# Shaping a minibinder for a DUF4351 protein from Eisenbergiella

The target was a DUF4351 domain-containing protein from Eisenbergiella, or possibly a single domain of it.

Target sequence: MSIFEYNEEEEMRKLREGEREIWEKRGKAKGKAEDLLLILEFRWTVPGWLKERIFQEADALQLESWMKAAMSAGTMKDFLEKTGLSET

The starting minibinder, 64 residues long: MEKELSEEEEAEFQRLLRVMSFFKEFYRETGDERAKEVFKKLADYFSERFPDYSLYFAEEFKLD

Folding the sequences together gives this model.
């Protein structure tokens, strides 16, 4: 068993792990954005600028924080005040 | 015993169950009565939207 075979297998493993991490991060953020939008649209009418902003957010922790606000807010205005979100 | 859900309907089904779980856990952690009210409305909507599946997930519809 050659050292070159070990190196190639390890490099391929690192590449697959890195690709999986990118996929998981993108899917995690997109999934949370869709979940947040379901909550908001179930409760209120969601303006187009807010929908665009939500789908532009790549940070799943930020989206999770917005989901908690969406669950506790009484109105869309209350949600926007809690999150600090505004059109531009 | 029919496989009636489209890919779009299946995605909605899974997302709705997940969102109901979010409200259930949020209510359990905080006692927020608004979250409880929304959970009940979501459960009612789920039962109307996916009536063939509501009995399979009866436990998920309970807050206690």
């Amino acid at each position: 068993m050659s050292i070159f075979e070990y190196n190639e297998e390890e490099e391929m493993r690192k590449l697959r792990e890195g690709e999986r991490e990118i996929w998981e991060k993108r899917g995690k953020a997109k999934g949370k954005a869709e979940d947040l939008l379901l909550i908001l649209e179930f409760r209120w009418t969601v303006p187009g600028w807010l929908k665009e902003r939500i789908f532009q957010e790549a940070d799943a922790l930020q989206l999770e924080s917005w989901m908690k606000a969406a669950m506790s807010a009484g109105t869309m205005k209350d949600f926007l005040e809690k999150t600090g979100l505004s059109e531009t | 015993m029919e496989k009636e859900l489209s890919e779009e309907e299946e995605a909605e089904f899974q997302r709705l169950l997940r969102v109901m779980s979010f409200f259930k856990e949020f209510y359990r952690e905080t006692g927020d009565e608004r979250a409880k009210e929304v959970f009940k409305k979501l459960a009612d909507y789920f039962s109307e939207r996916f009536p063939d599946y509501s009995l399979y997930f009866a436990e998920e519809f309970k807050l206690d």

The site on the target was mostly helical. One stretch supplied the acidic Glu34 and Asp35, the hydrophobic Leu38, Ile39 and Phe42, and the basic Arg43. Another supplied Met67, Lys68, Met71 and Ser72 before running into a loop at Ala73 and Gly74. The binder faced this surface with its first two helices.

Each design made one substitution in the parent, meaning the best binder up to that point. All structures and outcomes here were computed, and none was measured.

## Around the target's Ser72

The first design changed the binder's Arg34 to Asp. From helix 2, the arginine had hydrogen-bonded to the backbone of the target's Ser72 and rested against Ala73 and Gly74. The predicted outcome for binding was a steep decline, and the parent was kept. The variant could not be placed reliably on the target. One possible reason is that a short, negative side chain suits the end of a target helix poorly, since exposed backbone oxygens there carry partial negative charge.

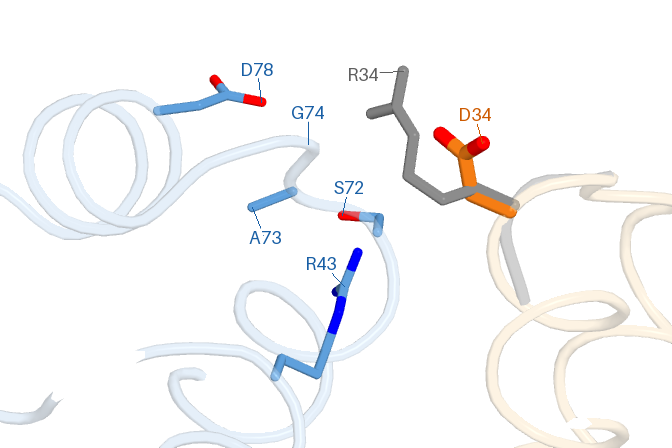
Arg34 to Asp, laid onto the parent's pose near the target's Ser72, Ala73 and Gly74, with the old side chain gray, the new one orange and target residues blue. Throughout, dashed lines are the polar contacts of just the one model drawn; the text goes by what most predictions agree on, which may be fewer bonds.

Next came Phe26 to His in binder helix 1, where the phenyl ring lay against the target's Met71 and Ser72. This variant was predicted to bind far less tightly than the parent, and it had no dependable pose. Histidine is smaller and more polar, so it probably made a poor partner for the greasy methionine.

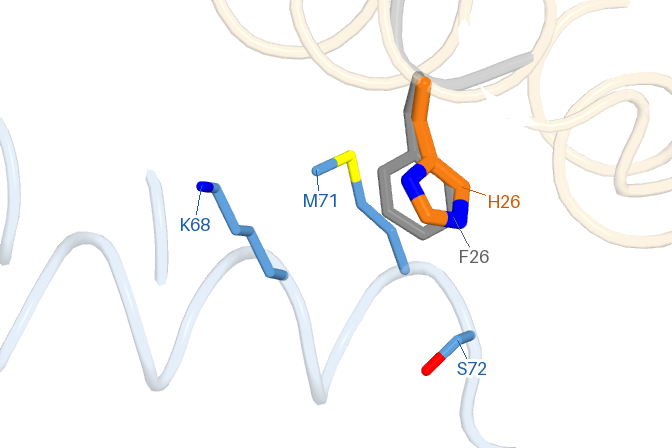
Phe26 to His, laid onto the parent's pose beside the target's Lys68, Met71 and Ser72.

## The middle of the site

In binder helix 2, Val38 to Thr altered a residue that touched the target's Phe42 and Arg43. For predicted binding, the substitution was beneficial, and this design became the parent. Threonine kept the contact with Phe42 but not the one with Arg43. It has valine's branched shape with a hydroxyl in place of one methyl, which may suit a partly exposed spot, though the contacts alone did not explain the gain.

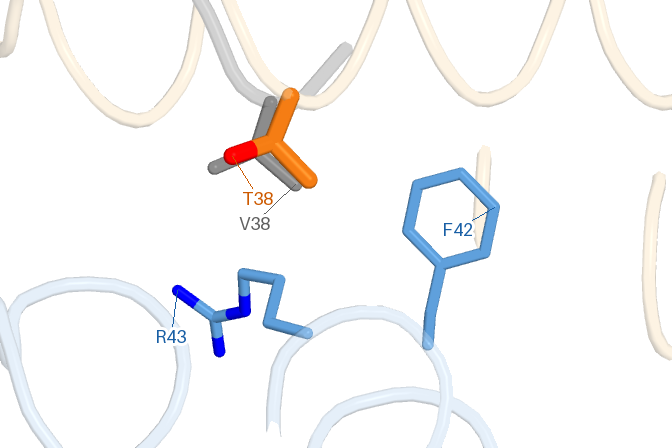
Val38 to Thr, with the target's Phe42 and Arg43.

The binder's Phe23, which reached the target's Ile39, Arg43 and Met71 in this parent, was then changed to Leu. Modelled binding went down sharply. Leucine held on to Met71 alone. Elsewhere, the binder's Arg15 lost its salt bridge to the target's Asp35, Phe22 left that same aspartate, and Phe26 traded the target's Ser72 for Lys68. The larger ring seemed necessary to span the two stretches of the site.

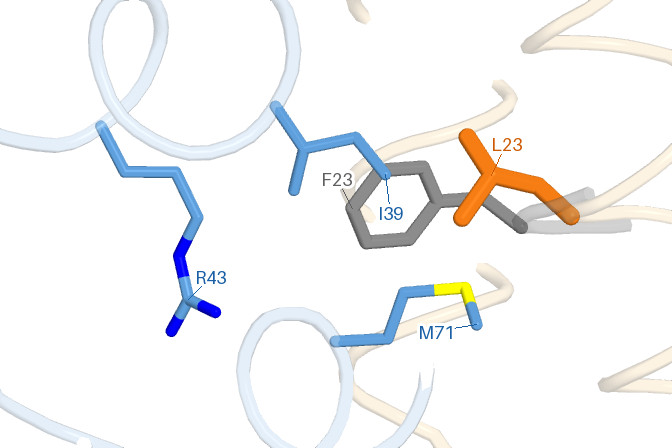
Phe23 to Leu, with the target's Ile39, Arg43 and Met71.

## The binder's third helix and a loop

Leu55 to Lys put a charge in binder helix 3, at a position with no lasting target contact. Grafting it onto the parent left the predicted grip about the same, and it was not kept. The lysine found no steady partner either, which probably explains the indifference.

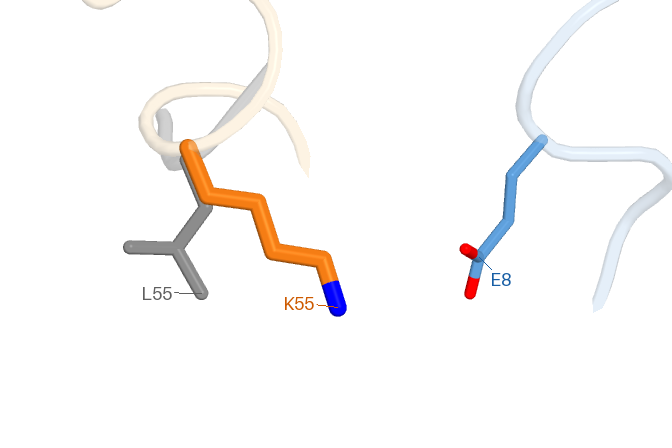
Leu55 to Lys, with the parent laid onto the new pose and the target's Glu8 shown.

Another design changed Asp32 to Val in the loop between the binder's first two helices, where the aspartate only grazed the target's Ser72. The computed outcome was an improvement, and Val32 joined Thr38 in the parent. Valine also just brushed Ser72, but the binder's Phe26 gained a contact with the target's Lys68. The benefit may have been indirect, with the altered loop letting the nearby ring settle better.

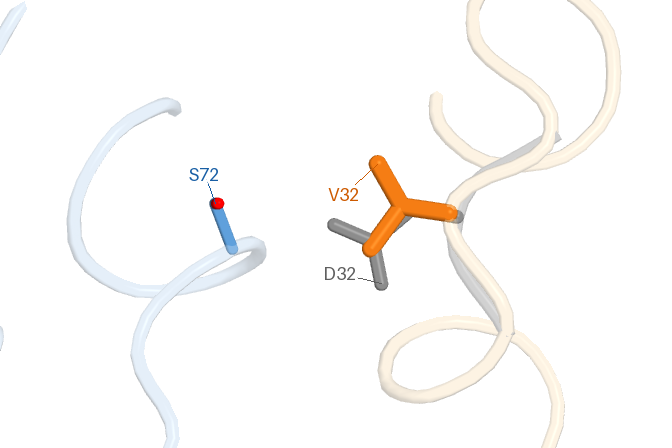
Asp32 to Val beside the target's Ser72, with the parent laid onto the new pose.

## From the target's Met71 to Gly74

Phe23 to Leu was tried again in the updated parent, where the binder's ring contacted the target's Ile39 and Met71. The complex was predicted to hold together far less tightly. Leucine again kept only Met71, and this time the binder shifted. Its Phe22 moved from the target's Asp35 and Met71 to Ile39 and Lys68, its Phe26 left Ser72, and its Arg34 came close to the target's Arg43, another positive charge. In both backgrounds, hydrophobicity without the ring's reach appeared insufficient.

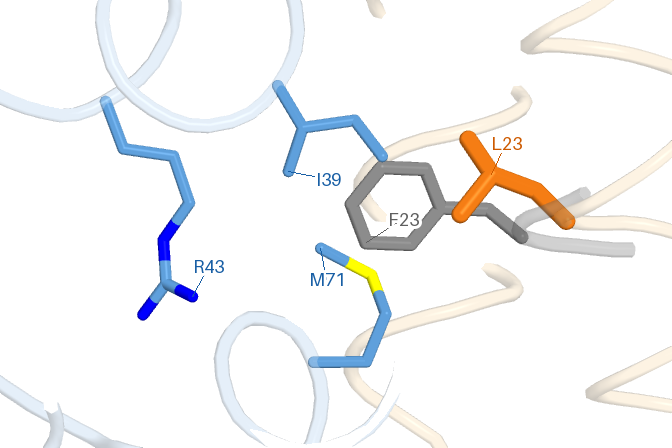
Phe23 to Leu in the updated parent, with the target's Ile39, Arg43 and Met71.

Arg34 to Asp also returned, with the binder's arginine still bonded to the backbone of the target's Ser72 and lying against Ala73 and Gly74. The substitution was detrimental to predicted binding, though less so than before. Aspartate made no such hydrogen bond and only skimmed the target's Arg43, Ala73 and Gly74, consistent with a short, charged group fitting poorly against this loop.

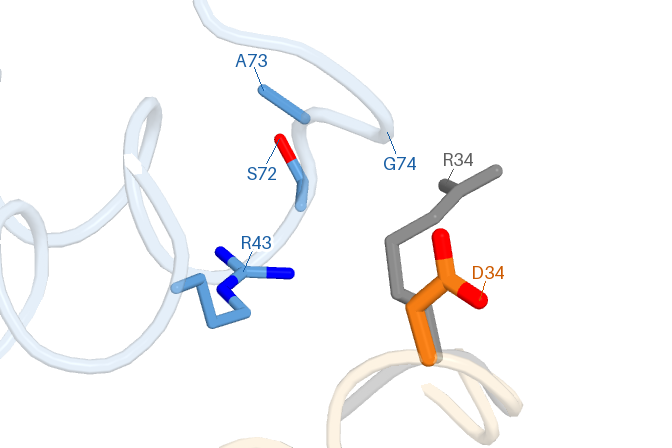
Arg34 to Asp, with the target's Arg43, Ser72, Ala73 and Gly74.

## Near the target's Leu38 and along binder helix 3

Leu16 to Ser changed a residue in binder helix 1 that made only glancing contact with the target's Leu38. Predicted binding fell a long way. Serine had no steady contact, and the pose moved: the binder's Phe22 left the target's Asp35 for Glu64 and Lys68, while the target's Ser72 lost its packing with Phe26 and gained some with the binder's Arg34. Leucine favors helices and packs well between them, so it may have supported the binding face from within.

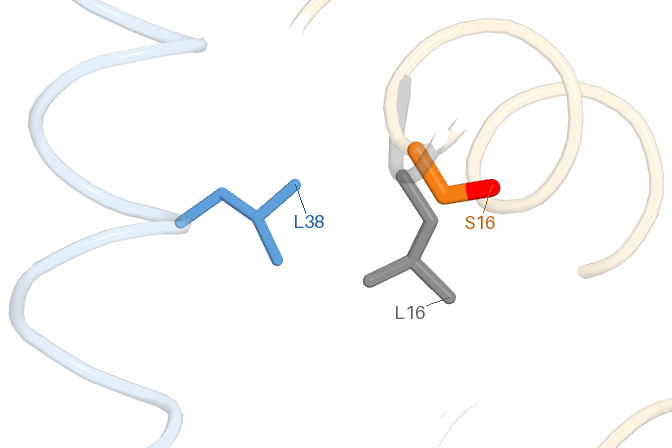
Leu16 to Ser near the target's Leu38, with the parent laid onto the new pose.

Phe57 to Tyr added a hydroxyl to a ring in binder helix 3 that had no regular partner on the target. The modelled grip was essentially unchanged, and the parent stayed. Tyrosine likewise made no lasting contact, so its hydroxyl presumably had little to offer.

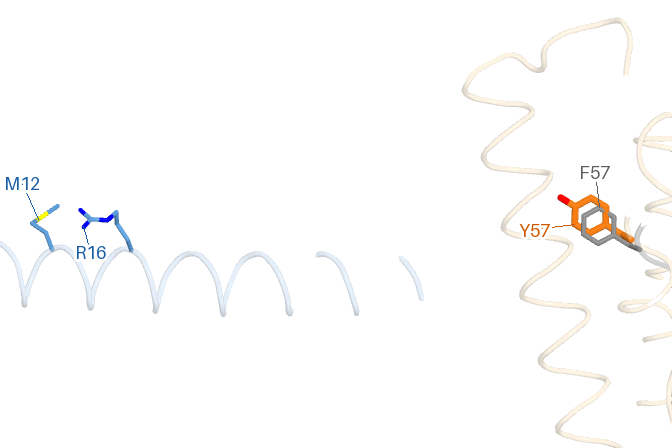
Phe57 to Tyr, with the target's Met12 and Arg16.

In binder helix 1, Glu12 to Tyr replaced another residue without a stable target contact. The predicted outcome was no real change, so Glu12 remained. The tyrosine did lean on the target's Leu38, but an extra contact at this margin was apparently worth little.

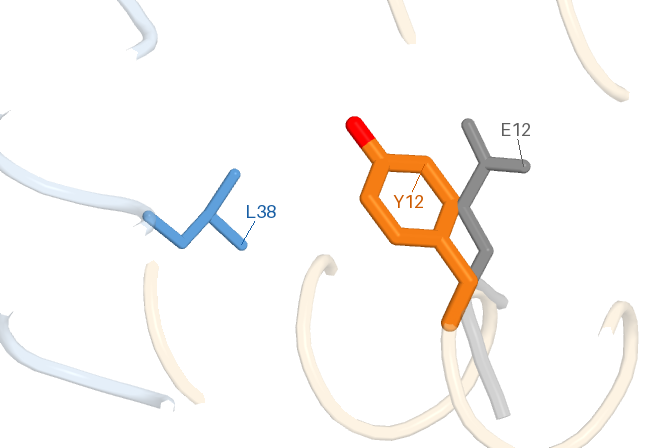
Glu12 to Tyr, with the target's Leu38.

Tyr56 to Phe removed a hydroxyl in binder helix 3, where the tyrosine had not steadily engaged the target. The variant was expected to bind about as tightly as the parent and was not carried forward. Phenylalanine did not engage either, suggesting that this position lay outside the working interface.

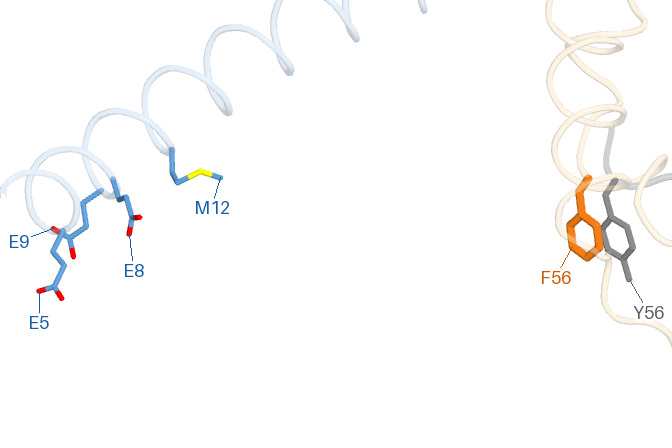
Tyr56 to Phe, with the target's Glu5, Glu8, Glu9 and Met12.

## The target's acidic pair

The binder's Arg18 lay against the target's Asp35 and formed a salt bridge with it. Changing Arg18 to Tyr was highly detrimental in the prediction, and no trustworthy pose emerged. A bulky, neutral ring cannot replace a charge pair, which was the likely problem.

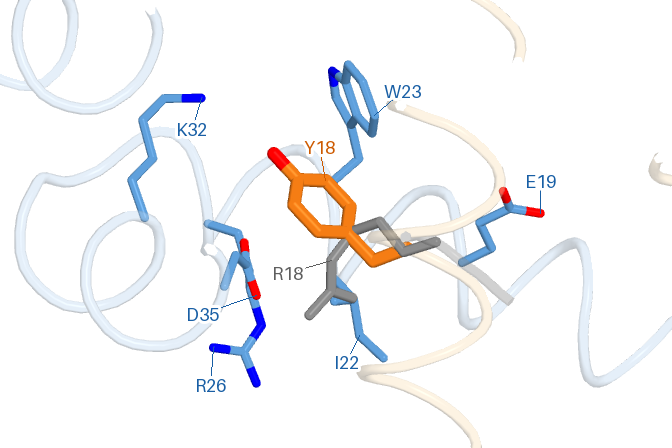
Arg18 to Tyr, with target residues including Trp23, Arg26, Lys32 and Asp35.

Arg15 to Lys changed the binder residue that formed a salt bridge with the target's Glu34 and lay along both Glu34 and Leu38. Computed binding dropped steeply. Lysine kept the positive charge but touched only Leu38. The binder's Arg18 and Val19 also stopped packing against the target's Asp35, and Phe22 lost Met71, while new contacts formed with the target's Leu38, Ile39 and Phe42. Arginine's longer reach and broad hydrogen-bonding tip probably mattered in addition to its charge.

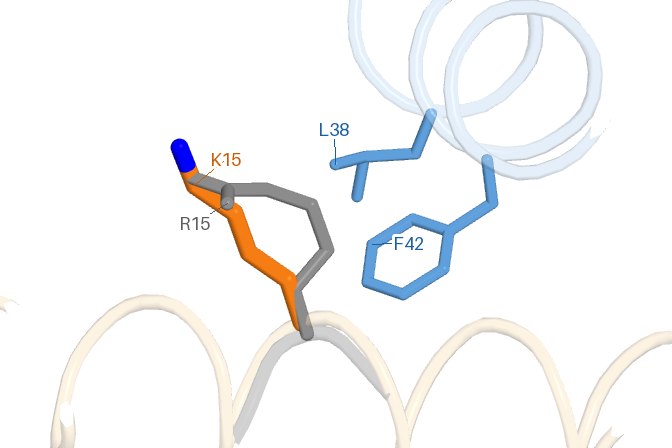
Arg15 to Lys near the target's Leu38 and Phe42, with the parent laid onto the new pose.

## Across the binder's face and its margins

Tyr53 to Arg fell in a binder loop, at a position with no persistent target contact. Adding it to the parent left the predicted grip much as it was, and it was not adopted. Arginine formed no steady contact either, so the new charge seemingly went unused.

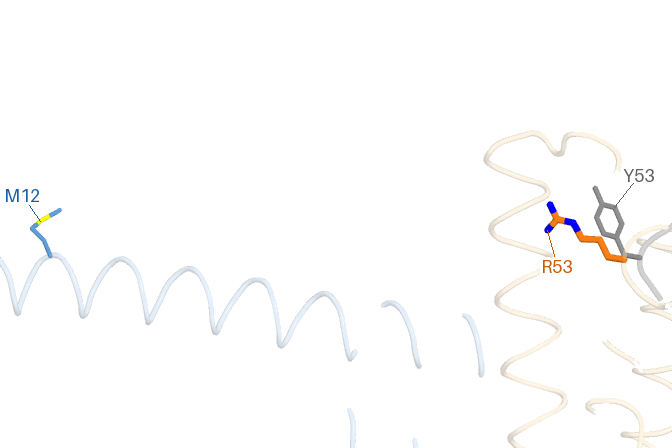
Tyr53 to Arg, with the target's Met12.

Val19 to Ala shortened a side chain in binder helix 1 that sat among the target's Asp35, Leu38 and Ile39. The modelled result was a large decline, with no reliable placement of the binder. Alanine's lone methyl was probably too small to fill the space between them.

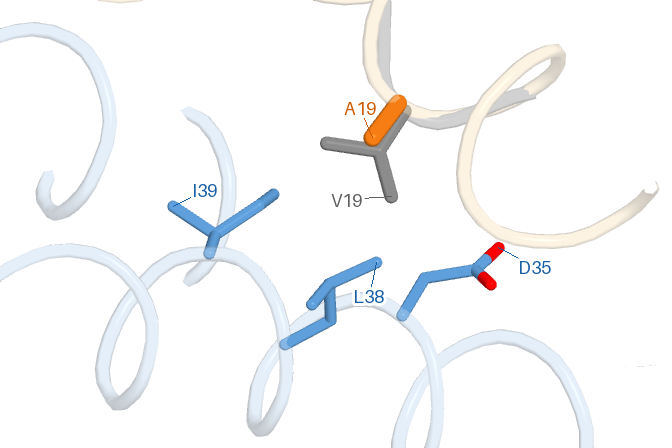
Val19 to Ala, laid onto the parent's pose among the target's Asp35, Leu38 and Ile39.

Arg34 to Leu revisited the binder residue that hydrogen-bonded to the target's Ser72 backbone and touched Ala73 and Gly74. This variant was predicted to bind about as tightly as the parent, which was retained. Leucine rested on Ala73 alone. The hydrogen bond and positive charge therefore looked dispensable, and the earlier losses more likely came from aspartate's own charge or poor packing.

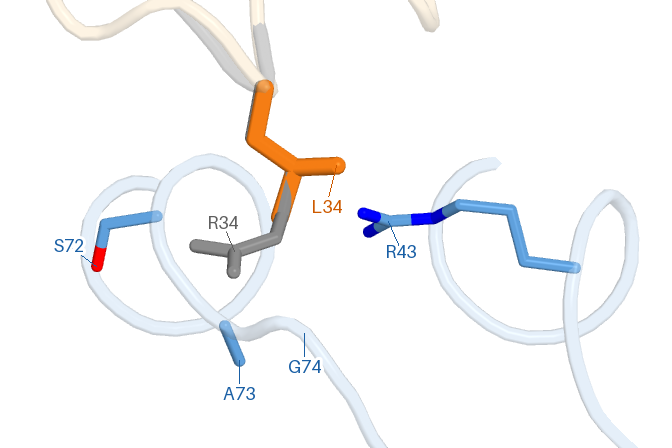
Arg34 to Leu, with the target's Arg43, Ser72, Ala73 and Gly74.

## The interface as a whole

The best design carried Val38 to Thr and Asp32 to Val. It had a confidently modelled interface and was predicted to bind far better than the starting binder.

Final sequence: MEKELSEEEEAEFQRLLRVMSFFKEFYRETGVERAKETFKKLADYFSERFPDYSLYFAEEFKLD

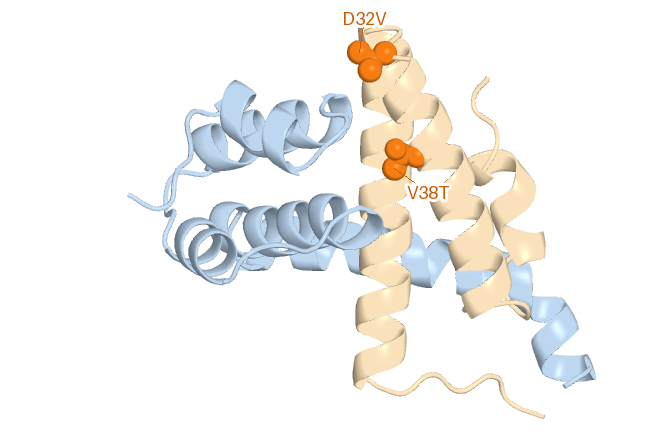
The final complex, with the target pale blue, the binder pale orange and the substituted side chains, Val32 and Thr38, as orange spheres.

The predictions favored a binder whose first helix paired charge with a closely fitted hydrophobic face. Arg15 and Arg18 met the target's Glu34 and Asp35, Val19 filled the space by Leu38 and Ile39, and the rings of Phe22, Phe23 and Phe26 gathered around the target's Met71. Lysine at binder position 15, tyrosine at 18, and smaller or more polar residues at 16, 19, 23 and 26 were all strongly disfavored.

On binder helix 2, Thr38, Lys41, Leu42 and Tyr45 surrounded the target's Phe42. Of these only position 38 was varied, and there threonine was preferred to valine. Near the target's Ser72, the predictions favored avoiding aspartate, with valine at binder position 32 and either arginine or leucine at 34. The substitutions tried at positions 12, 53, 55, 56 and 57 made little predicted difference.